Interviewer: The target is an Actinomycetota protein annotated as containing a putative pyridoxamine 5'-phosphate oxidase domain, and the binder is a nanobody.

Target sequence: MAQVIEENGELVIRLSLREKIFALHGNPRAKAVDLIATTESENPWSKEVLRGVRAPGTGIPYLVLLGTMRFKSGKDFTAIYKRGPVRIYEFKAGEFKRWVVSI

Starting nanobody: EVQLVESGGGVVQPGGSLRLSCAASGFTSNAYNYYWYRQAAGIERELIAYIDFSRNTKYVDSVKGRFTISRDNSENTMYLQMNSLRAEDTGLYYCARGLGHSRDRPPREEEASHWGQGTLVTVSS

Where do they meet?

Designer: On several target strands and a nearby helix. With each chain numbered sequentially, not by an antibody scheme, the target offers nonpolar L11, V33 and L35, polar T38, and charged E6, E40 and R87. All the structures and outcomes here are computed predictions, with no binding measurements behind them.

Interviewer: How does a candidate with F27W and A31E in CDR1 fare?

Designer: It scores below the start. Binder F27 rests against target A32 and V33, and binder A31 against L35 and T38. Extra bulk or charge may fit poorly on these largely nonpolar patches, but there is no reliable pose to show it.

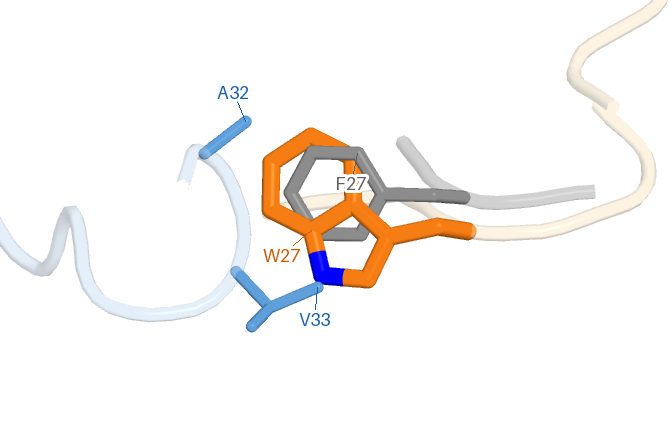
F27W beside target A32 and V33, with the old side chain gray, the new one orange and target residues blue. Each close-up shows one of several predicted models, with close polar atoms joined by dashes; the text follows the consensus of the predictions, so the two can differ.

Interviewer: What if F27W is paired with F53D in CDR2?

Designer: That also comes out behind in the prediction. The binder's F53 ring lies across target T38, T39, E40 and R87. Aspartate might be repelled by E40, but the placement is uncertain and the tryptophan could equally be responsible.

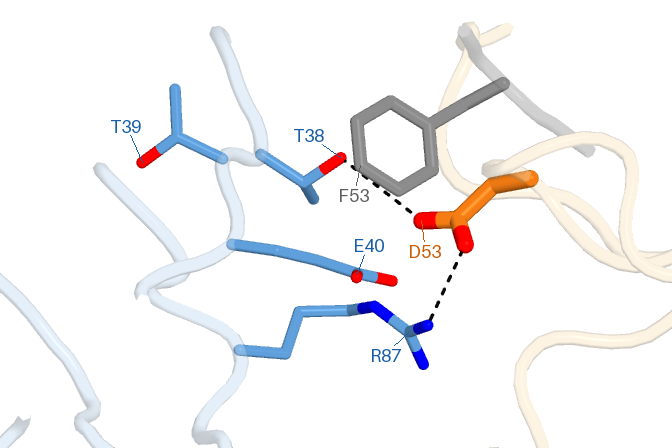
F53D with target T38, T39, E40 and R87.

Interviewer: And S102I with E111R, in CDR3?

Designer: The pair is predicted to bind more weakly. Binder S102 only grazes target I103, as binder E111 does target Q3. The candidate has no dependable pose, and such light contacts don't explain the loss.

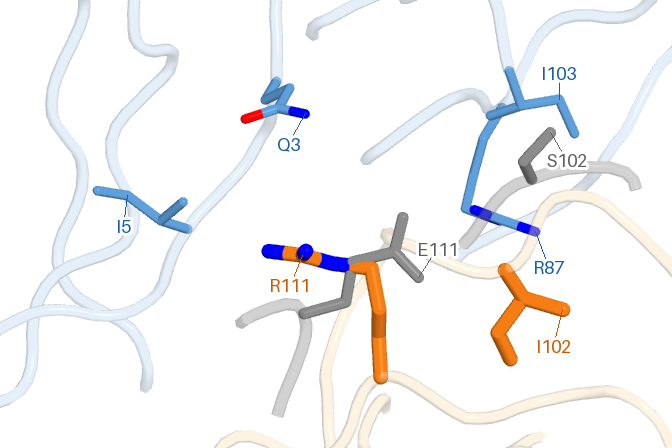
E111R and S102I with target Q3, I5, R87 and I103.

Interviewer: What does L99I do in that loop?

Designer: It scores above the start and becomes the working design. Leucine touches target L11 and L35, with backbone hydrogen bonds to R87 and Y89. Isoleucine instead lies against target V4, I5 and L11. It branches closer to the backbone, which may suit that nonpolar strand surface.

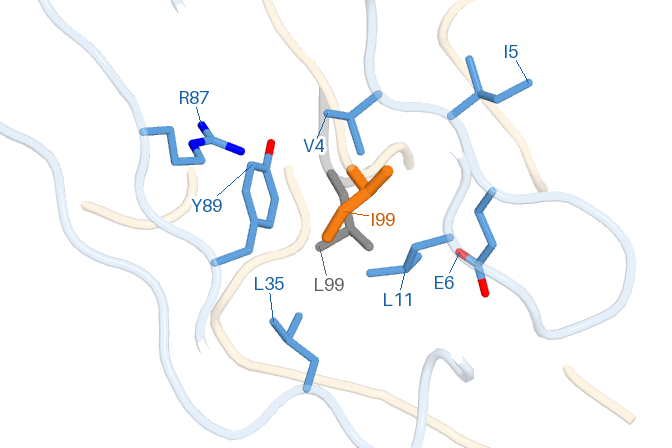
L99I among target V4, I5, E6, L11, L35, R87 and Y89.

Interviewer: How about R103A, also in CDR3?

Designer: It falls far behind in the prediction. The arginine forms salt bridges with target E40 and E42, leans on P85 and I103, and shares a backbone hydrogen bond with I103. Alanine has neither the charge nor the reach, a likely reason no convincing complex emerges.

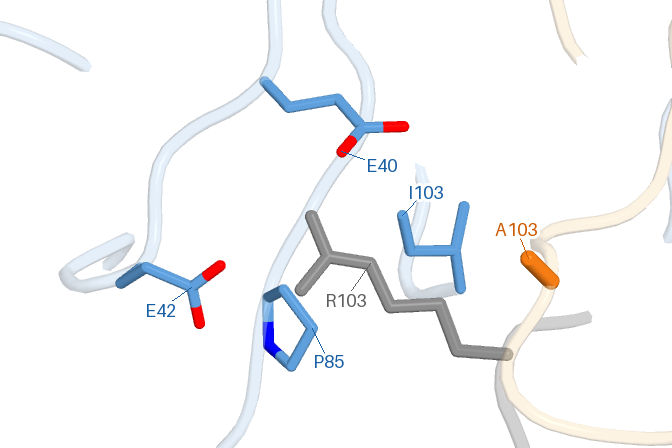
R103A laid onto the earlier pose, with target E40, E42, P85 and I103.

Interviewer: Take F27V with R97H, at the base of CDR3.

Designer: The score is about level, so neither is kept. Valine gives up the ring's contact with target A32 and V33, and histidine loses arginine's faint touch on target E6. Binder I99 gains a backbone hydrogen bond to target Y89, which may compensate.

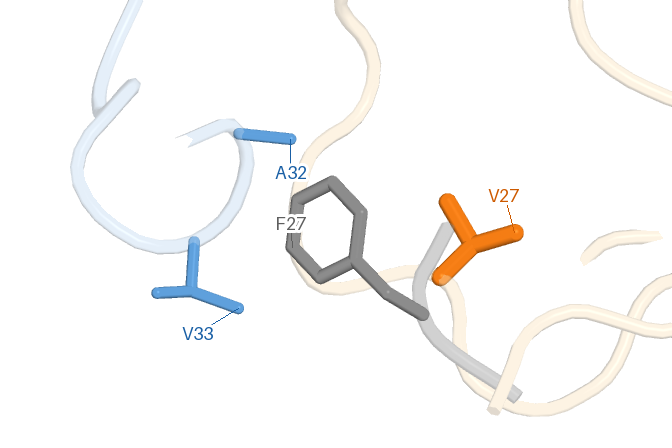
F27V beside target A32 and V33.

Interviewer: And R97S alone?

Designer: It is inferior by the score. Serine has no lasting target contact, though binder H114 gains a hydrogen bond to target E6. Losing positive charge near E6 is a doubtful explanation, since the candidate with mostly neutral histidine holds level.

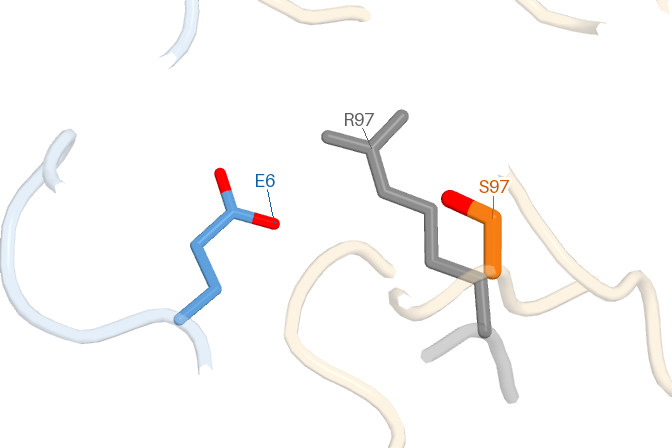
R97S near target E6.

Interviewer: What happens with A31S?

Designer: The prediction hardly moves, and the working design keeps alanine. Serine still touches target L35 and turns simple contact with T38 into a hydrogen bond, while binder I99 also reaches L35. The new bond may only repay the cost of taking a hydroxyl out of water.

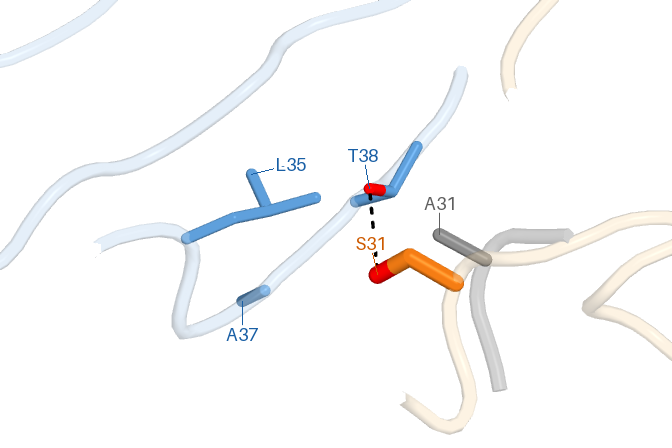
A31S with target L35, A37 and T38.

Interviewer: And adding a hydroxyl through F53Y?

Designer: It scores about the same and is set aside. In this comparison phenylalanine touches target E40 and R87. Tyrosine also covers T38 and T39 and hydrogen bonds to the target backbone at T39 and E40, so more contacts need not mean tighter predicted binding.

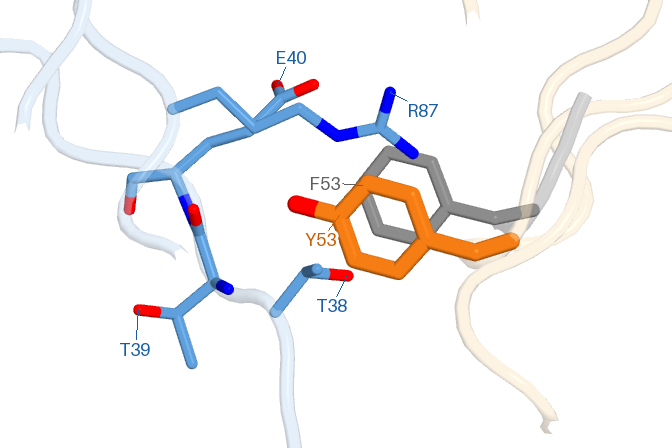
F53Y against target T38, T39, E40 and R87.

Interviewer: What about reversing a CDR3 charge with D104R?

Designer: That candidate is predicted to bind more tightly and becomes the working design. Aspartate just brushes target I103, and arginine has no persistent partner, so direct contacts don't account for it. A more positive loop might suit the acidic region around target E40.

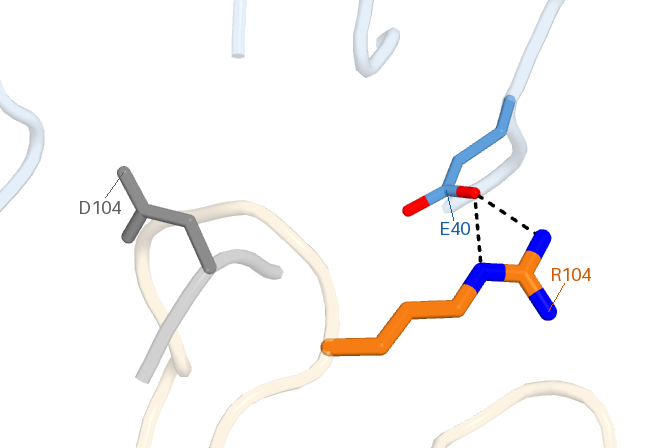
D104R near target E40, with the old binder laid onto the new pose.

Interviewer: How do F53S and the CDR3 mutation A112I do together?

Designer: They come out ahead in the prediction, and both carry forward. Serine trades the ring's broad contact for a hydrogen bond to target T38, while neither residue at binder position 112 steadily touches the target.

The pose also shifts. Binder F27 settles onto target A32 and V33, and binder Y32 moves its hydrogen bond from the backbone of target A32 to E6. Binder A31 loses contact with target A37 and a backbone hydrogen bond to T38. The new seating may be the benefit, but neither mutation can be credited alone.

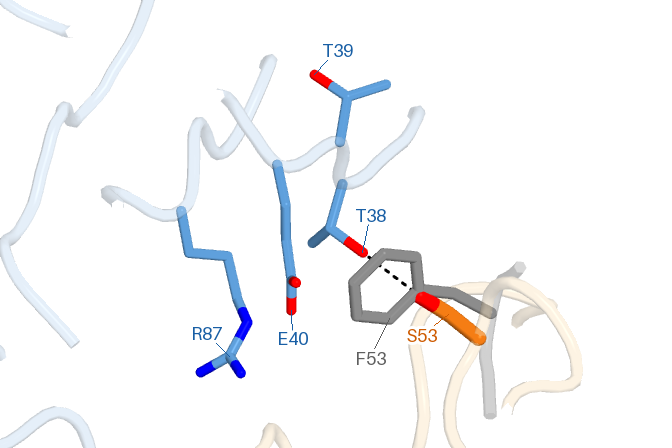
F53S with target T38, T39, E40 and R87.

Interviewer: Suppose A31S returns with N33W, nearby in CDR1.

Designer: The pair is superior by the score and joins the working design. Serine hydrogen bonds to target T38, where alanine merely touched L35 and T38. Tryptophan lies against target R87, whereas asparagine had no regular partner. Aromatic rings pair well with arginine, and A31S alone was neutral, which points toward W33, though that was on a different background.

Elsewhere, binder R104 gains a hydrogen bond to the backbone of target I103, and binder D52 is no longer close to the like-charged target E40. Binder R103 leaves target E42 and P85 and nears positive R87, a possible cost.

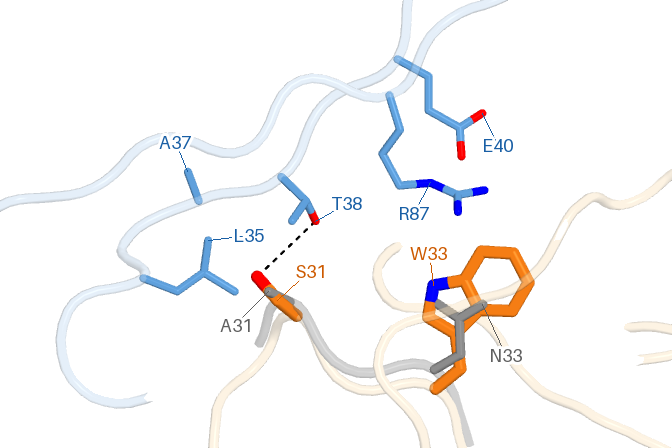
A31S and N33W with target L35, A37, T38, E40 and R87.

Interviewer: What of E110N with S113R, in CDR3?

Designer: They score far below the working design. Binder E110 hydrogen bonds to target Q3 and forms a salt bridge with R14, while binder S113 sits against target E6. Asparagine removes the charge and arginine may crowd E6. Either could explain why the candidate cannot be reliably placed.

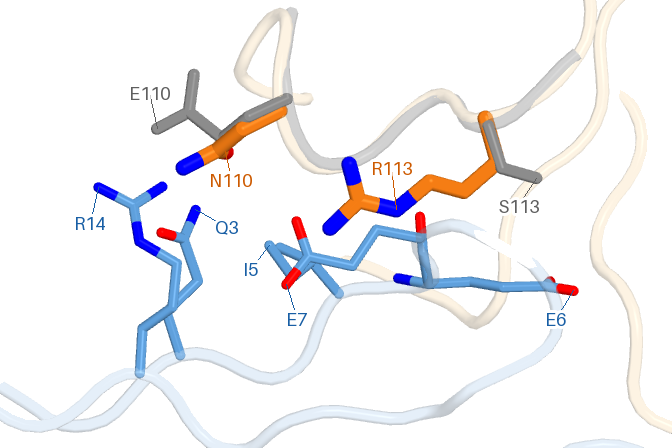
E110N and S113R laid onto the earlier pose, with target Q3, I5, E6, E7 and R14.

Interviewer: And T28Y with S31A, in CDR1?

Designer: Predicted binding is weaker. Neither side chain at position 28 holds a target contact, and alanine swaps the hydrogen bond to target T38 for contact with L35. Binder S113 gains a hydrogen bond to target E6, but binder R104 and E110 lose their links to target I103 and R14. Serine 31 may help in this setting, although the tyrosine clouds that inference.

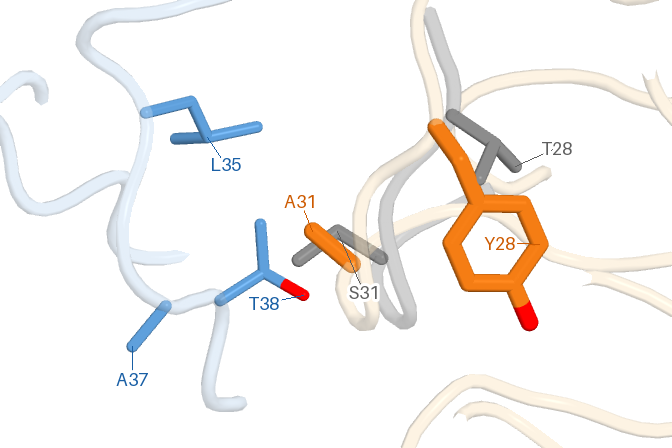
S31A and T28Y with target L35, A37 and T38.

Interviewer: How does CDR3 take H101F with S102M?

Designer: That candidate is far inferior by the score, with no trustworthy pose. Binder H101 makes a backbone hydrogen bond to target R87, and binder S102 skims target I103. Larger, greasier side chains might displace this stretch, but their effects can't be separated.

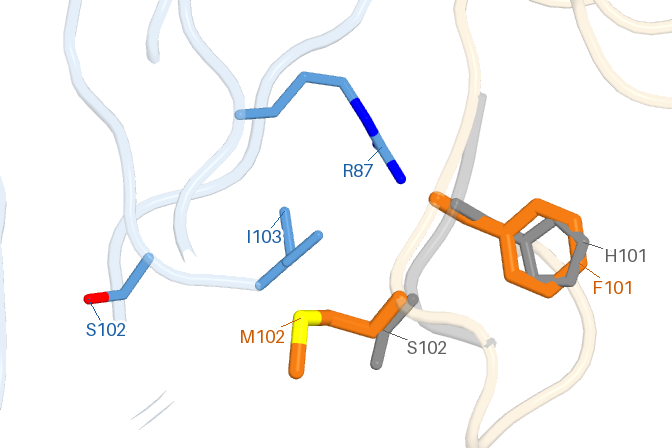
S102M and H101F laid onto the earlier pose, with target R87, S102 and I103.

Interviewer: What does S113D do by itself?

Designer: It is predicted to bind much more weakly, and its position on the target is unresolved. The mutation puts a carboxylate where serine meets target E6, so charge repulsion, added size or both are plausible causes.

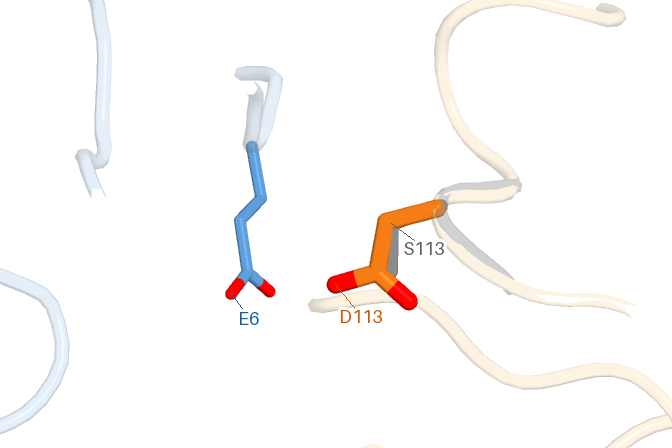
S113D laid onto the earlier pose beside target E6.

Interviewer: And S113K together with S102V?

Designer: It comes out far behind in the prediction, again without a clear pose. Valine could disturb the loop near target I103, and lysine replaces the serine against target E6. Since candidates with aspartate, arginine and lysine at binder position 113 all drop sharply, limited room fits better than repulsion alone, though only aspartate is isolated.

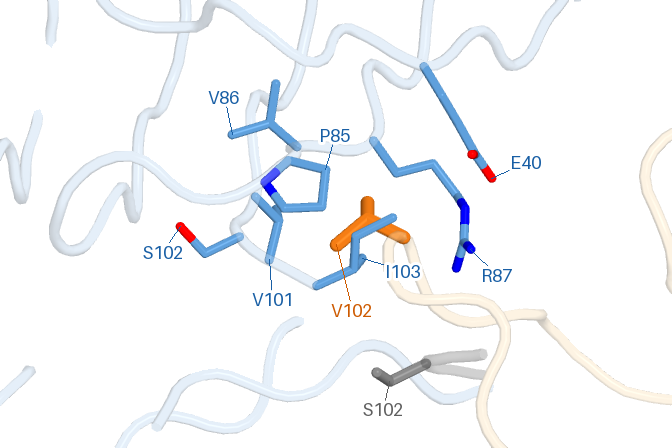
S102V laid onto the earlier pose, with target E40, P85, V86, R87, V101, S102 and I103.

Interviewer: Which design leads overall?

Designer: The one carrying A31S, N33W, F53S, L99I, D104R and A112I. It scores far above the start, and its interface is predicted with confidence.

Its sequence: EVQLVESGGGVVQPGGSLRLSCAASGFTSNSYWYYWYRQAAGIERELIAYIDSSRNTKYVDSVKGRFTISRDNSENTMYLQMNSLRAEDTGLYYCARGIGHSRRRPPREEEISHWGQGTLVTVSS

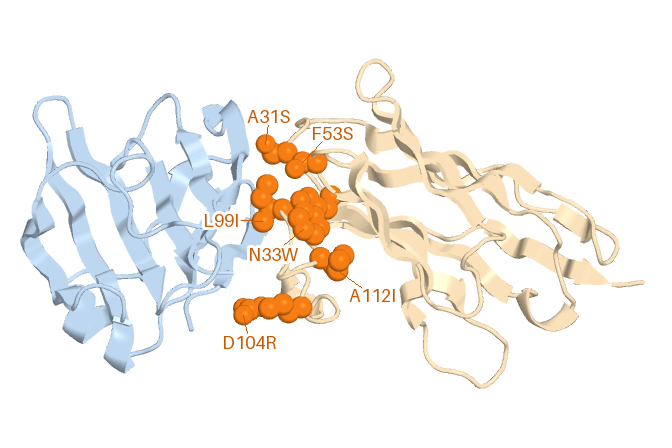
The whole final complex, with the target pale blue, the binder pale orange and side chains that differ from the start as orange spheres.

Interviewer: So what does this target want from a binder?

Designer: In CDR3, the predictions favor isoleucine at 99 against target V4, I5, L11 and L35, arginine at 103 for target E40, arginine over aspartate at 104, and a small, neutral serine at 113 beside target E6.

With less direct support, they favor glutamate at 110 for target Q3 and R14, tryptophan at 33 on target R87, and serine at 31 for target T38. Binder F27 covers the target helix and binder Y32 hydrogen bonds to target E6, while position 53 needs no ring, at least alongside A112I.

They argue against stripping the arginine from 103 or putting a larger, charged residue at 113. Hydrophobic replacements at 102 and tryptophan at 27 also look unfavorable, although each appears only with another mutation.